Student: An arginine on one of the target's helices is surrounded by side chains from this nanobody. What are we looking at? The target is a GCN5-related N-acetyltransferase from Natrialbaceae: MGEPPSARDDSTLDIASGTASAVRVREATAGDAPTIADIHAAAIRERGSNVYDEHQLEAWLANVHPERYPIDEAGFRVLVAEVGRDDFDDRDDSDDLVGFGLLDLEPSAYGSDTGRIKSIYVRPDAARTGVGTALLDRLEAAAREAGLEQLALTASENAIEFYERQGYEGIDTRTLEMEDGVTLPALRMRKRLD

The starting nanobody is: QVQLQESGGGLVQPGGSLRLSCAASGSTFSEYAMGWYRQDPGKGRELVALISERGSTNYAGSVKGRFTISRDNAKNTVYLEMSSLKPEDTAVYYCNAYNSGLGRYVNDFWGQGTQVTVSS

The predicted pose of the binder on its target:
Amino acid sequence: MGEPPSARDDSTLDIASGTASAVRVREATAGDAPTIADIHAAAIRERGSNVYDEHQLEAWLANVHPERYPIDEAGFRVLVAEVGRDDFDDRDDSDDLVGFGLLDLEPSAYGSDTGRIKSIYVRPDAARTGVGTALLDRLEAAAREAGLEQLALTASENAIEFYERQGYEGIDTRTLEMEDGVTLPALRMRKRLD
Amino acid sequence: QVQLQESGGGLVQPGGSLRLSCAASGSTFSEYAMGWYRQDPGKGRELVALISERGSTNYAGSVKGRFTISRDNAKNTVYLEMSSLKPEDTAVYYCNAYNSGLGRYVNDFWGQGTQVTVSS
Repeated sequence: MGEPPSARDDSTLDIASGTASAVRVREATAGDAPTIADIHAAAIRERGSNVYDEHQLEAWLANVHPERYPIDEAGFRVLVAEVGRDDFDDRDDSDDLVGFGLLDLEPSAYGSDTGRIKSIYVRPDAARTGVGTALLDRLEAAAREAGLEQLALTASENAIEFYERQGYEGIDTRTLEMEDGVTLPALRMRKRLD
Repeated sequence: QVQLQESGGGLVQPGGSLRLSCAASGSTFSEYAMGWYRQDPGKGRELVALISERGSTNYAGSVKGRFTISRDNAKNTVYLEMSSLKPEDTAVYYCNAYNSGLGRYVNDFWGQGTQVTVSS
């Protein structure tokens, strides 16, 4: 419980163990927005409880809105991760979503060859299952498909090692400003996609 | 840190129009998505409209077709054009800035609010 999103070692996804829980990543649909918001809120609650008191967390959580995710908007990709191998009768997927990722293909702060990963969040109970890696791999693939040459992001301290393992390099430190003068360290990172 | 200041609220008759403005200072405005929220006494804060960093918009169903959000990055300002106003639009309207790309523990920034009252 307090573990960062899937920045840790995955267990082997070797299907030879008989029953496999494969992580599948797909484009989000508008119907996913409430579940995406729930995943986002759970991640805030888990990590934020070490930084904020209950009233601050409630204020933060009140700002998580399903309408804020740019699902089906040009220039963005919103992906969701599902677990489970049996898709045949699983049409209510909201309980199976374990993570999401958000890619900005055309961030205004960067040149036209650079995309920005704006979010990767994994439900705490799905940590160590490879969800973060699966989301990142698919966001990178989407960036390559769009012709981008590199990706940038700003990693919170607990995610730096995860991104380093995925080939991202630190550029410079940032200070994330929170309410009531609280600050958190972060690292701006980048990766070339070639 | 972003500092936000709303203006343009006031008293208007049903069917009337108002334009709200929200001036931002402090940090790079173009890096933030912006929004307008409103709140009646005793109720939670309700989303009204959002505009992404690149200008894509999203509206609450109750205001679609009547309200328009826009932004001017050169002036560090977001606007809410409100038309065909109804008594149920009466509320304190708050400007909001957020950066979903930093996500996890970055708080929103809020203005202090401006009162809109729709009354005959």

Tutor: That is the target's R68, which meets the binder's framework Y37, CDR2 residue L50, and CDR3 residues N96, Y98 and D108. Numbering runs sequentially along each chain, without an antibody scheme. All structures and outcomes here come from computational prediction, and none from an experiment.

Student: Take R54H first. In the binder's CDR2, R54 lies against the target's F76 and forms salt bridges with D104 and E106. What happens?

Tutor: The modelled interface improves, and this mutant becomes the current lead. H54 nestles against the target's G75, F76, D104 and E106 and hydrogen bonds to D104. Elsewhere, the binder's Y37 leaves the target's H65, and its D108 loses a hydrogen bond to N63. A compact polar ring may fit this patch better than a long charged chain.

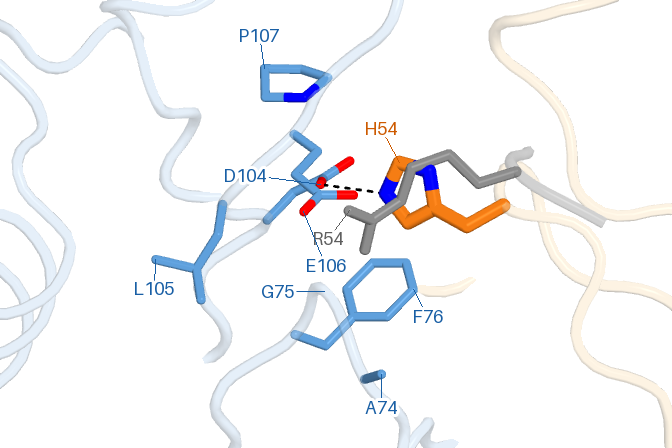
R54H beside the target's G75, F76, D104 and E106, with the old side chain gray, the new one orange and target residues blue. The close-ups each come from a single predicted structure, whose polar contacts are dashed; only those that persist from model to model count as bonds in the text.

Student: What about L50S? That CDR2 leucine rests on the target's E67 and R68.

Tutor: It is predicted to destabilize the complex, and the mutant cannot be placed reliably. Charged residues have hydrocarbon stems, which leucine probably covers in a way that a small, polar serine cannot.

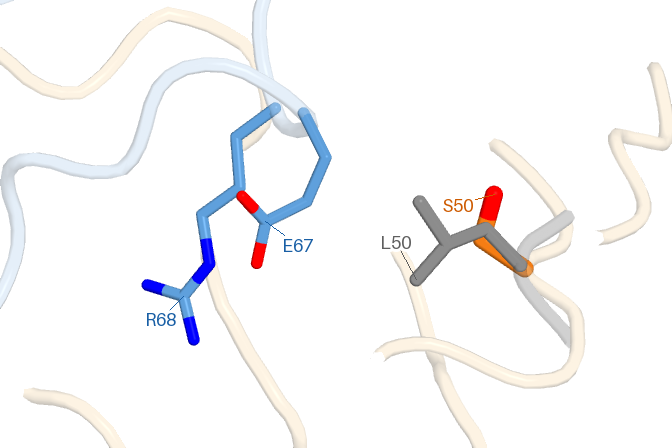
L50S with the target's E67 and R68.

Student: In E31D+N107G, the CDR1 glutamate only grazes the target's S108 and A109, while the CDR3 asparagine hydrogen bonds to the M178 backbone and leans on E179. How does it fare?

Tutor: The modelled interface deteriorates sharply, leaving no dependable pose. Glycine would remove the asparagine's contacts and might loosen CDR3, but the two mutations' effects cannot be separated.

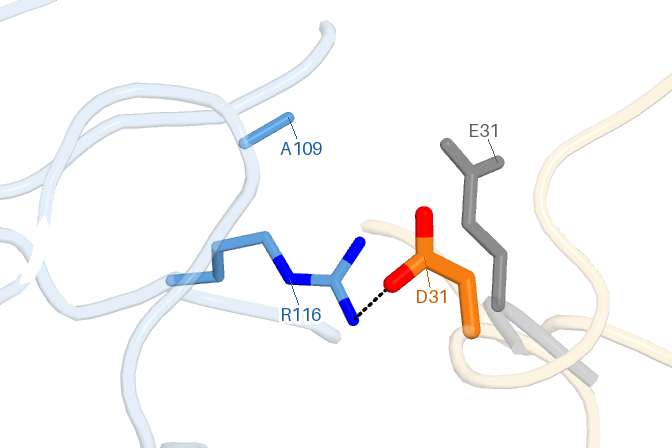
E31D with the target's A109 and R116.

Student: And D108Q? The binder's D108 touches the target's N63 and forms a salt bridge with R68.

Tutor: The prediction is a less stable complex. The binder shifts, and Q108 hydrogen bonds to the target's R68 and E179. The binder's N107 gains a bond to the E177 backbone, while its G101 loses one to S119. Neutral hydrogen bonds apparently do not replace the charge pairing.

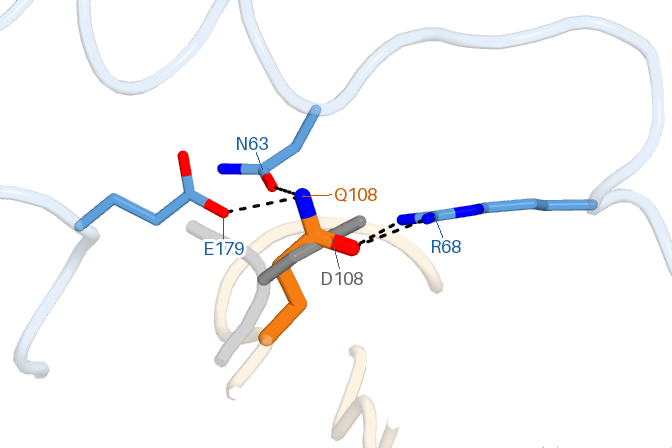
D108Q among the target's N63, R68 and E179.

Student: N96Q+Y98T changes an asparagine that hydrogen bonds to the target's R68 and a tyrosine that lies against it. What follows?

Tutor: Strong destabilization is predicted, with no trustworthy arrangement to inspect. Lengthening the amide while removing the ring may spoil the fit around R68, though neither can be blamed alone.

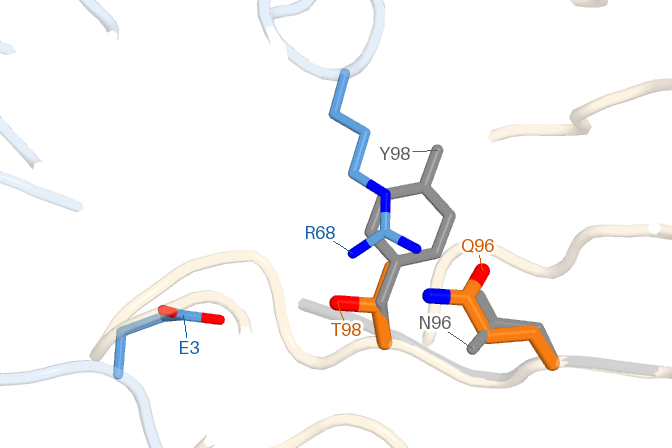
N96Q+Y98T laid onto the earlier design's pose, with the target's E3 and R68.

Student: How about H54Y? The histidine contacts the target's G75, F76 and E106 and hydrogen bonds to D104.

Tutor: The modelled interface deteriorates greatly, and the binder's placement becomes uncertain. A ring alone seems insufficient. Tyrosine is longer than histidine and cannot bend like arginine, so it may not fit here while keeping a bond to D104.

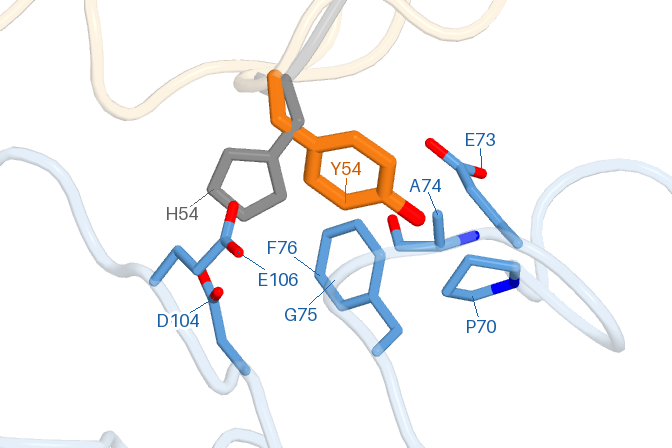
H54Y laid onto the earlier design's pose, near the target's G75, F76, D104 and E106.

Student: What does Y98I do, changing only the tyrosine that lies on the target's R68?

Tutor: It is predicted to destabilize the complex severely. No reliable pose emerges, but a flat aromatic face generally suits arginine's charged group, and isoleucine's branched hydrocarbon is probably a poor substitute.

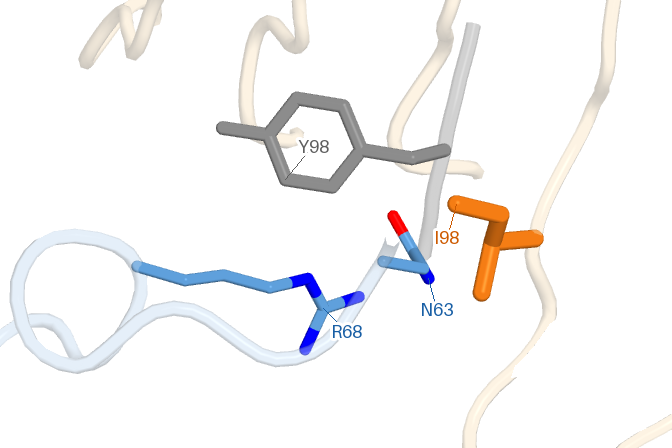
Y98I with the target's N63 and R68.

Student: Consider S100A+N107P in CDR3. The serine lightly brushes the target's R68, P70, L102 and K118, and the asparagine contacts the M178 backbone and E179.

Tutor: The modelled interface is essentially unchanged, so the current lead stays. A100 remains in marginal contact, and P107 settles against the target's W60 and M178. Proline's nonpolar contact may offset the lost hydrogen bond, which suggests that asparagine is not essential there.

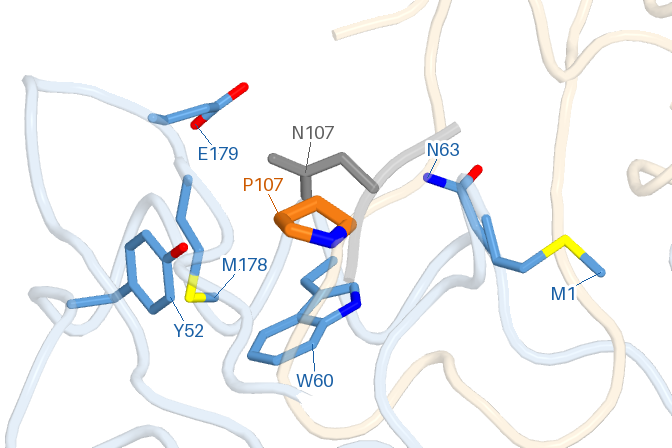
N107P near the target's W60, M178 and E179.

Student: What about N96H+G101D? The binder's N96 hydrogen bonds to the target's R68, and its G101 backbone to S119.

Tutor: This pair is predicted to destabilize the complex, and its contacts cannot be read with confidence. Histidine might fit poorly beside R68, or aspartate might crowd the loop near S119. Either could be responsible.

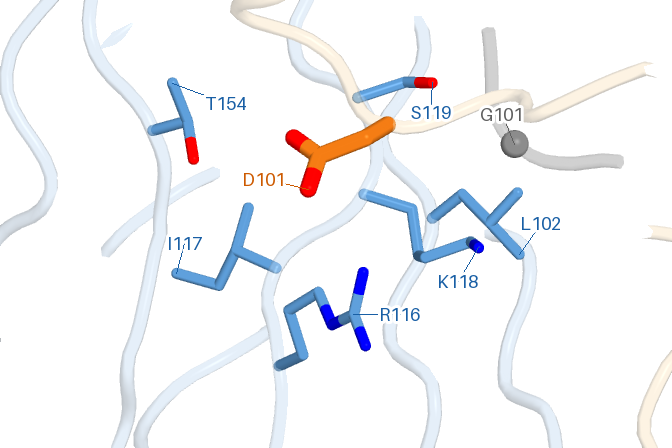
G101D laid onto the earlier design's pose, near the target's R116, K118 and S119.

Student: And N96W alone, replacing that same partner of the target's R68?

Tutor: The modelled interface deteriorates, with no convincing placement for the mutant. Tryptophan is bulky and lacks the amide oxygen that can accept a hydrogen bond from arginine, which plausibly explains the loss.

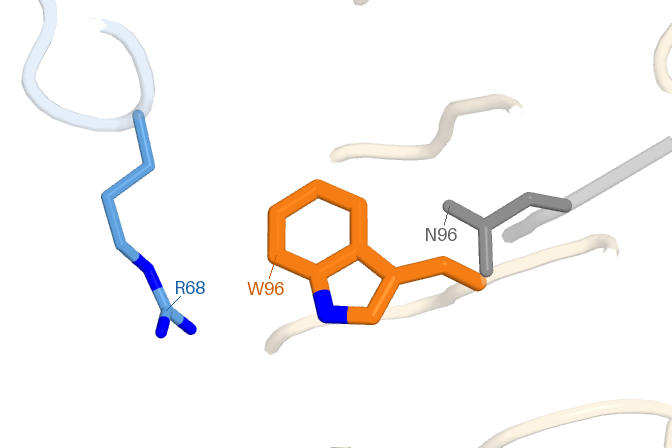
N96W beside the target's R68.

Student: S56G removes a CDR2 side chain where the serine touches and hydrogen bonds to the target's E73. What is the result?

Tutor: It is predicted to stabilize the complex greatly, and the current lead now carries R54H+S56G. G56 bonds to E73 through its backbone, and the target's K118 exchanges a hydrogen bond with the binder's N99 for one with S100. Glycine may let the turn adopt a more comfortable shape, although the contacts alone do not explain so large a gain.

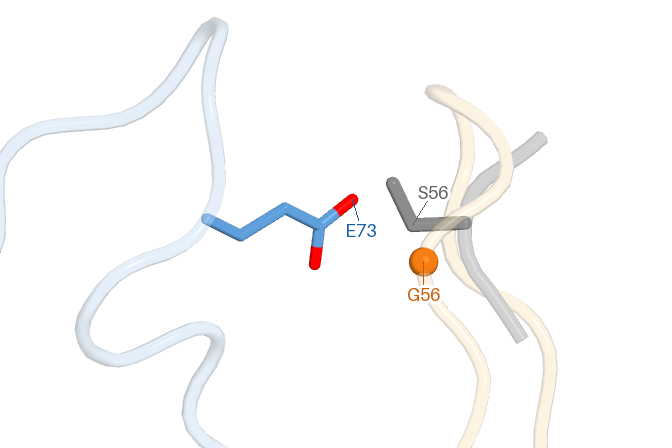
S56G beside the target's E73.

Student: What happens with Y98P, at the tyrosine resting against the target's R68?

Tutor: There is a large deterioration in the modelled interface. The binder moves, P98 meets the target's N63, and both N96 and D108 lose their bonds to R68. New contacts with the target's H65, K118 and E177 do not compensate. Together with Y98I, this suggests that the ring helps organize the cluster around R68.

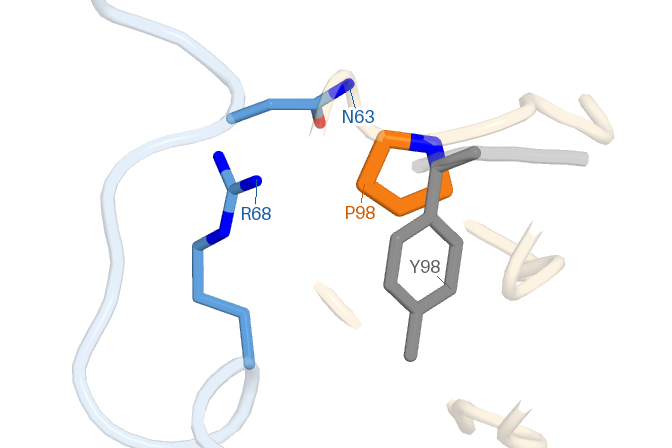
Y98P with the target's N63 and R68.

Student: And E53V? This CDR2 glutamate forms a salt bridge with the target's K118.

Tutor: The complex is predicted to be far less stable. V53 lies against the target's F76 in a shifted pose. The binder picks up contacts with E177 and S156, but its S30 and S100 lose hydrogen bonds to the target's S108 and K118. The salt bridge probably helps hold the binder in register.

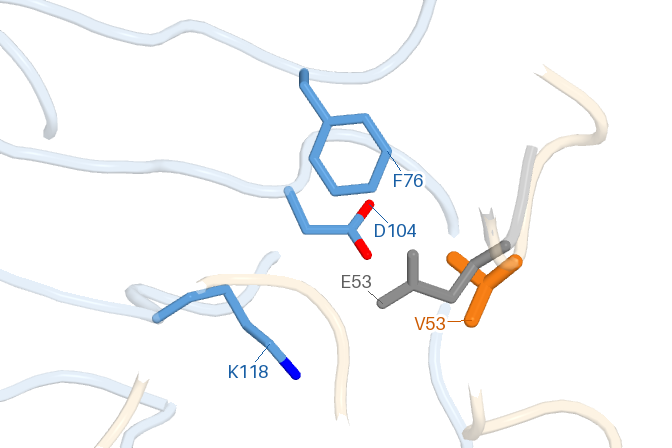
E53V among the target's F76, D104 and K118.

Student: E53L+G101T changes that same partner of K118, along with the glycine whose backbone bonds to the target's S119. How does it compare?

Tutor: Against the current lead, the modelled interface deteriorates. L53 contacts the target's F76, T101 only skims R116 and K118, and the binder's N107 leaves E179. Nonpolar contact again seems a poor trade for the salt bridge, though losing the S119 bond may also contribute.

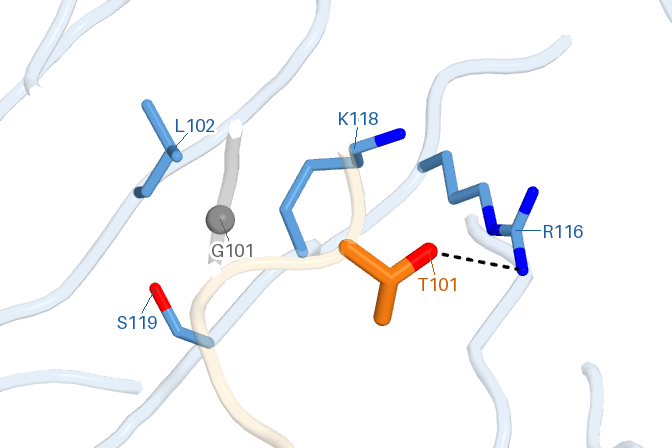
G101T near the target's R116, K118 and S119.

Student: What of S52N+H54R? The binder's S52 hydrogen bonds to the target's E73, and H54 sits against G75, F76, D104 and E106.

Tutor: It is predicted to destabilize the complex markedly. N52 meets F76, and R54 regains its salt bridge with D104, but the pose shifts. The binder's G56 and S30 lose their bonds to E73 and S108, and its R104 approaches the target's similarly charged R47. Losing the hold on E73 may compound the cost of undoing R54H.

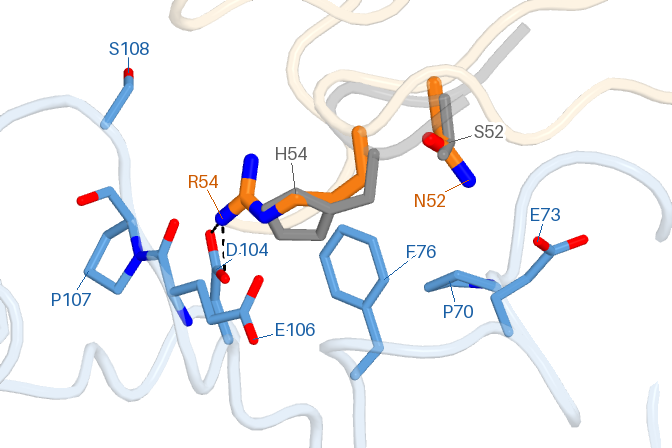
S52N+H54R with the target's E73, F76, D104 and E106.

Student: G103L+R104Y is in CDR3. The glycine backbone bonds to the target's Y121, and the arginine touches T154 while lying near the positive R116. What changes?

Tutor: Predicted stability holds about level, and the mutations are not kept. The binder shifts, with L103 just reaching the target's I44 and Y104 just reaching R47 and W60, while S100 loses its bond to K118. Relief of charge repulsion may balance the lost contacts.

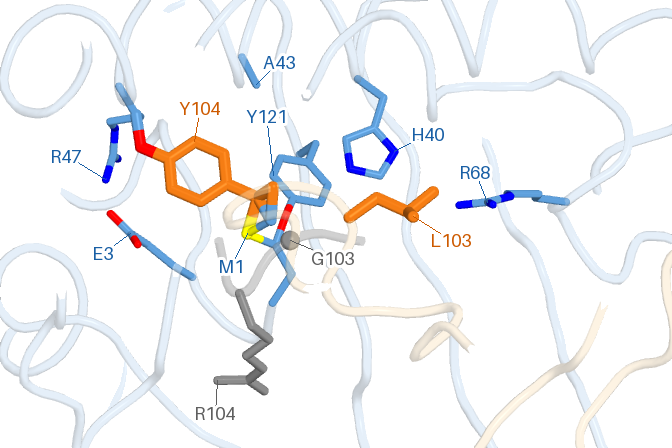
G103L+R104Y with the old binder laid onto the new pose, near the target's H40, R47 and Y121.

Student: And N58K+S100F? N58 in CDR2 hardly reaches the target's E67, and S100 hydrogen bonds to K118.

Tutor: The modelled interface improves, making this mutant the current lead. In an adjusted pose, K58 lies along the target's E67 and hydrogen bonds to the backbones of E67 and Y69. F100 fits against the target's H40, R68, Y69 and L102, while the binder's N99 resumes bonding to K118. Lysine's reach and phenylalanine's broad surface could both help, but their contributions are not separated.

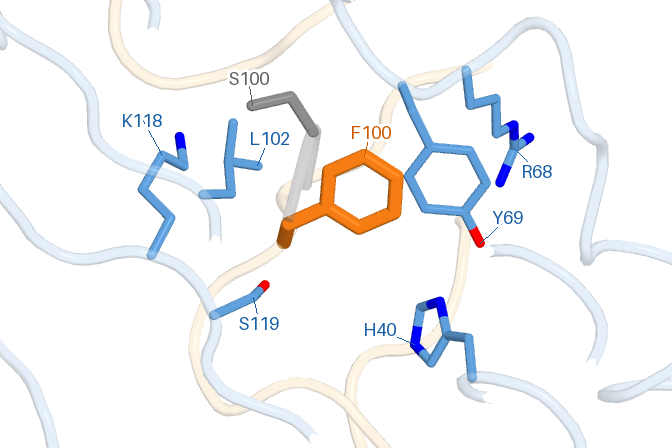
S100F with the old binder laid onto the new pose, among the target's H40, R68, Y69 and L102.

Student: Which design comes out best overall?

Tutor: The one carrying R54H+S56G+N58K+S100F, which has a confidently modelled interface and is predicted to form a far more stable complex than the starting nanobody: QVQLQESGGGLVQPGGSLRLSCAASGSTFSEYAMGWYRQDPGKGRELVALISEHGGTKYAGSVKGRFTISRDNAKNTVYLEMSSLKPEDTAVYYCNAYNFGLGRYVNDFWGQGTQVTVSS

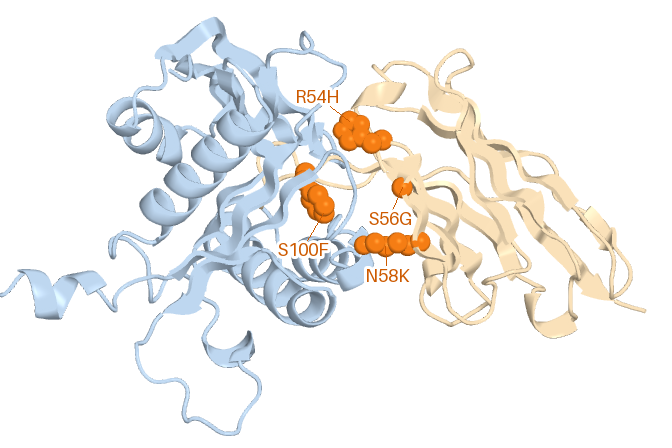
The whole final complex, with the target pale blue, the binder pale orange and the side chains that differ from the start as orange spheres.

Student: So what does this target want from a binder?

Tutor: The predictions favor enclosing the target's R68 with an aromatic ring at binder position 98, a small amide at 96, a negative charge at 108 and leucine at 50. In CDR2, they favor glutamate at 53 for the target's K118, histidine at 54 for F76 and D104, and serine at 52 with glycine at 56 for E73. Lysine at 58 and phenylalanine at 100 are favored as a pair.

Binder positions 103 and 104 appear more tolerant, and 107 accepts proline alongside S100A. The predictions argue against removing the ring at 98, neutralizing 53 or 108, shrinking 50 to serine, or putting a large aromatic side chain at 54 or 96.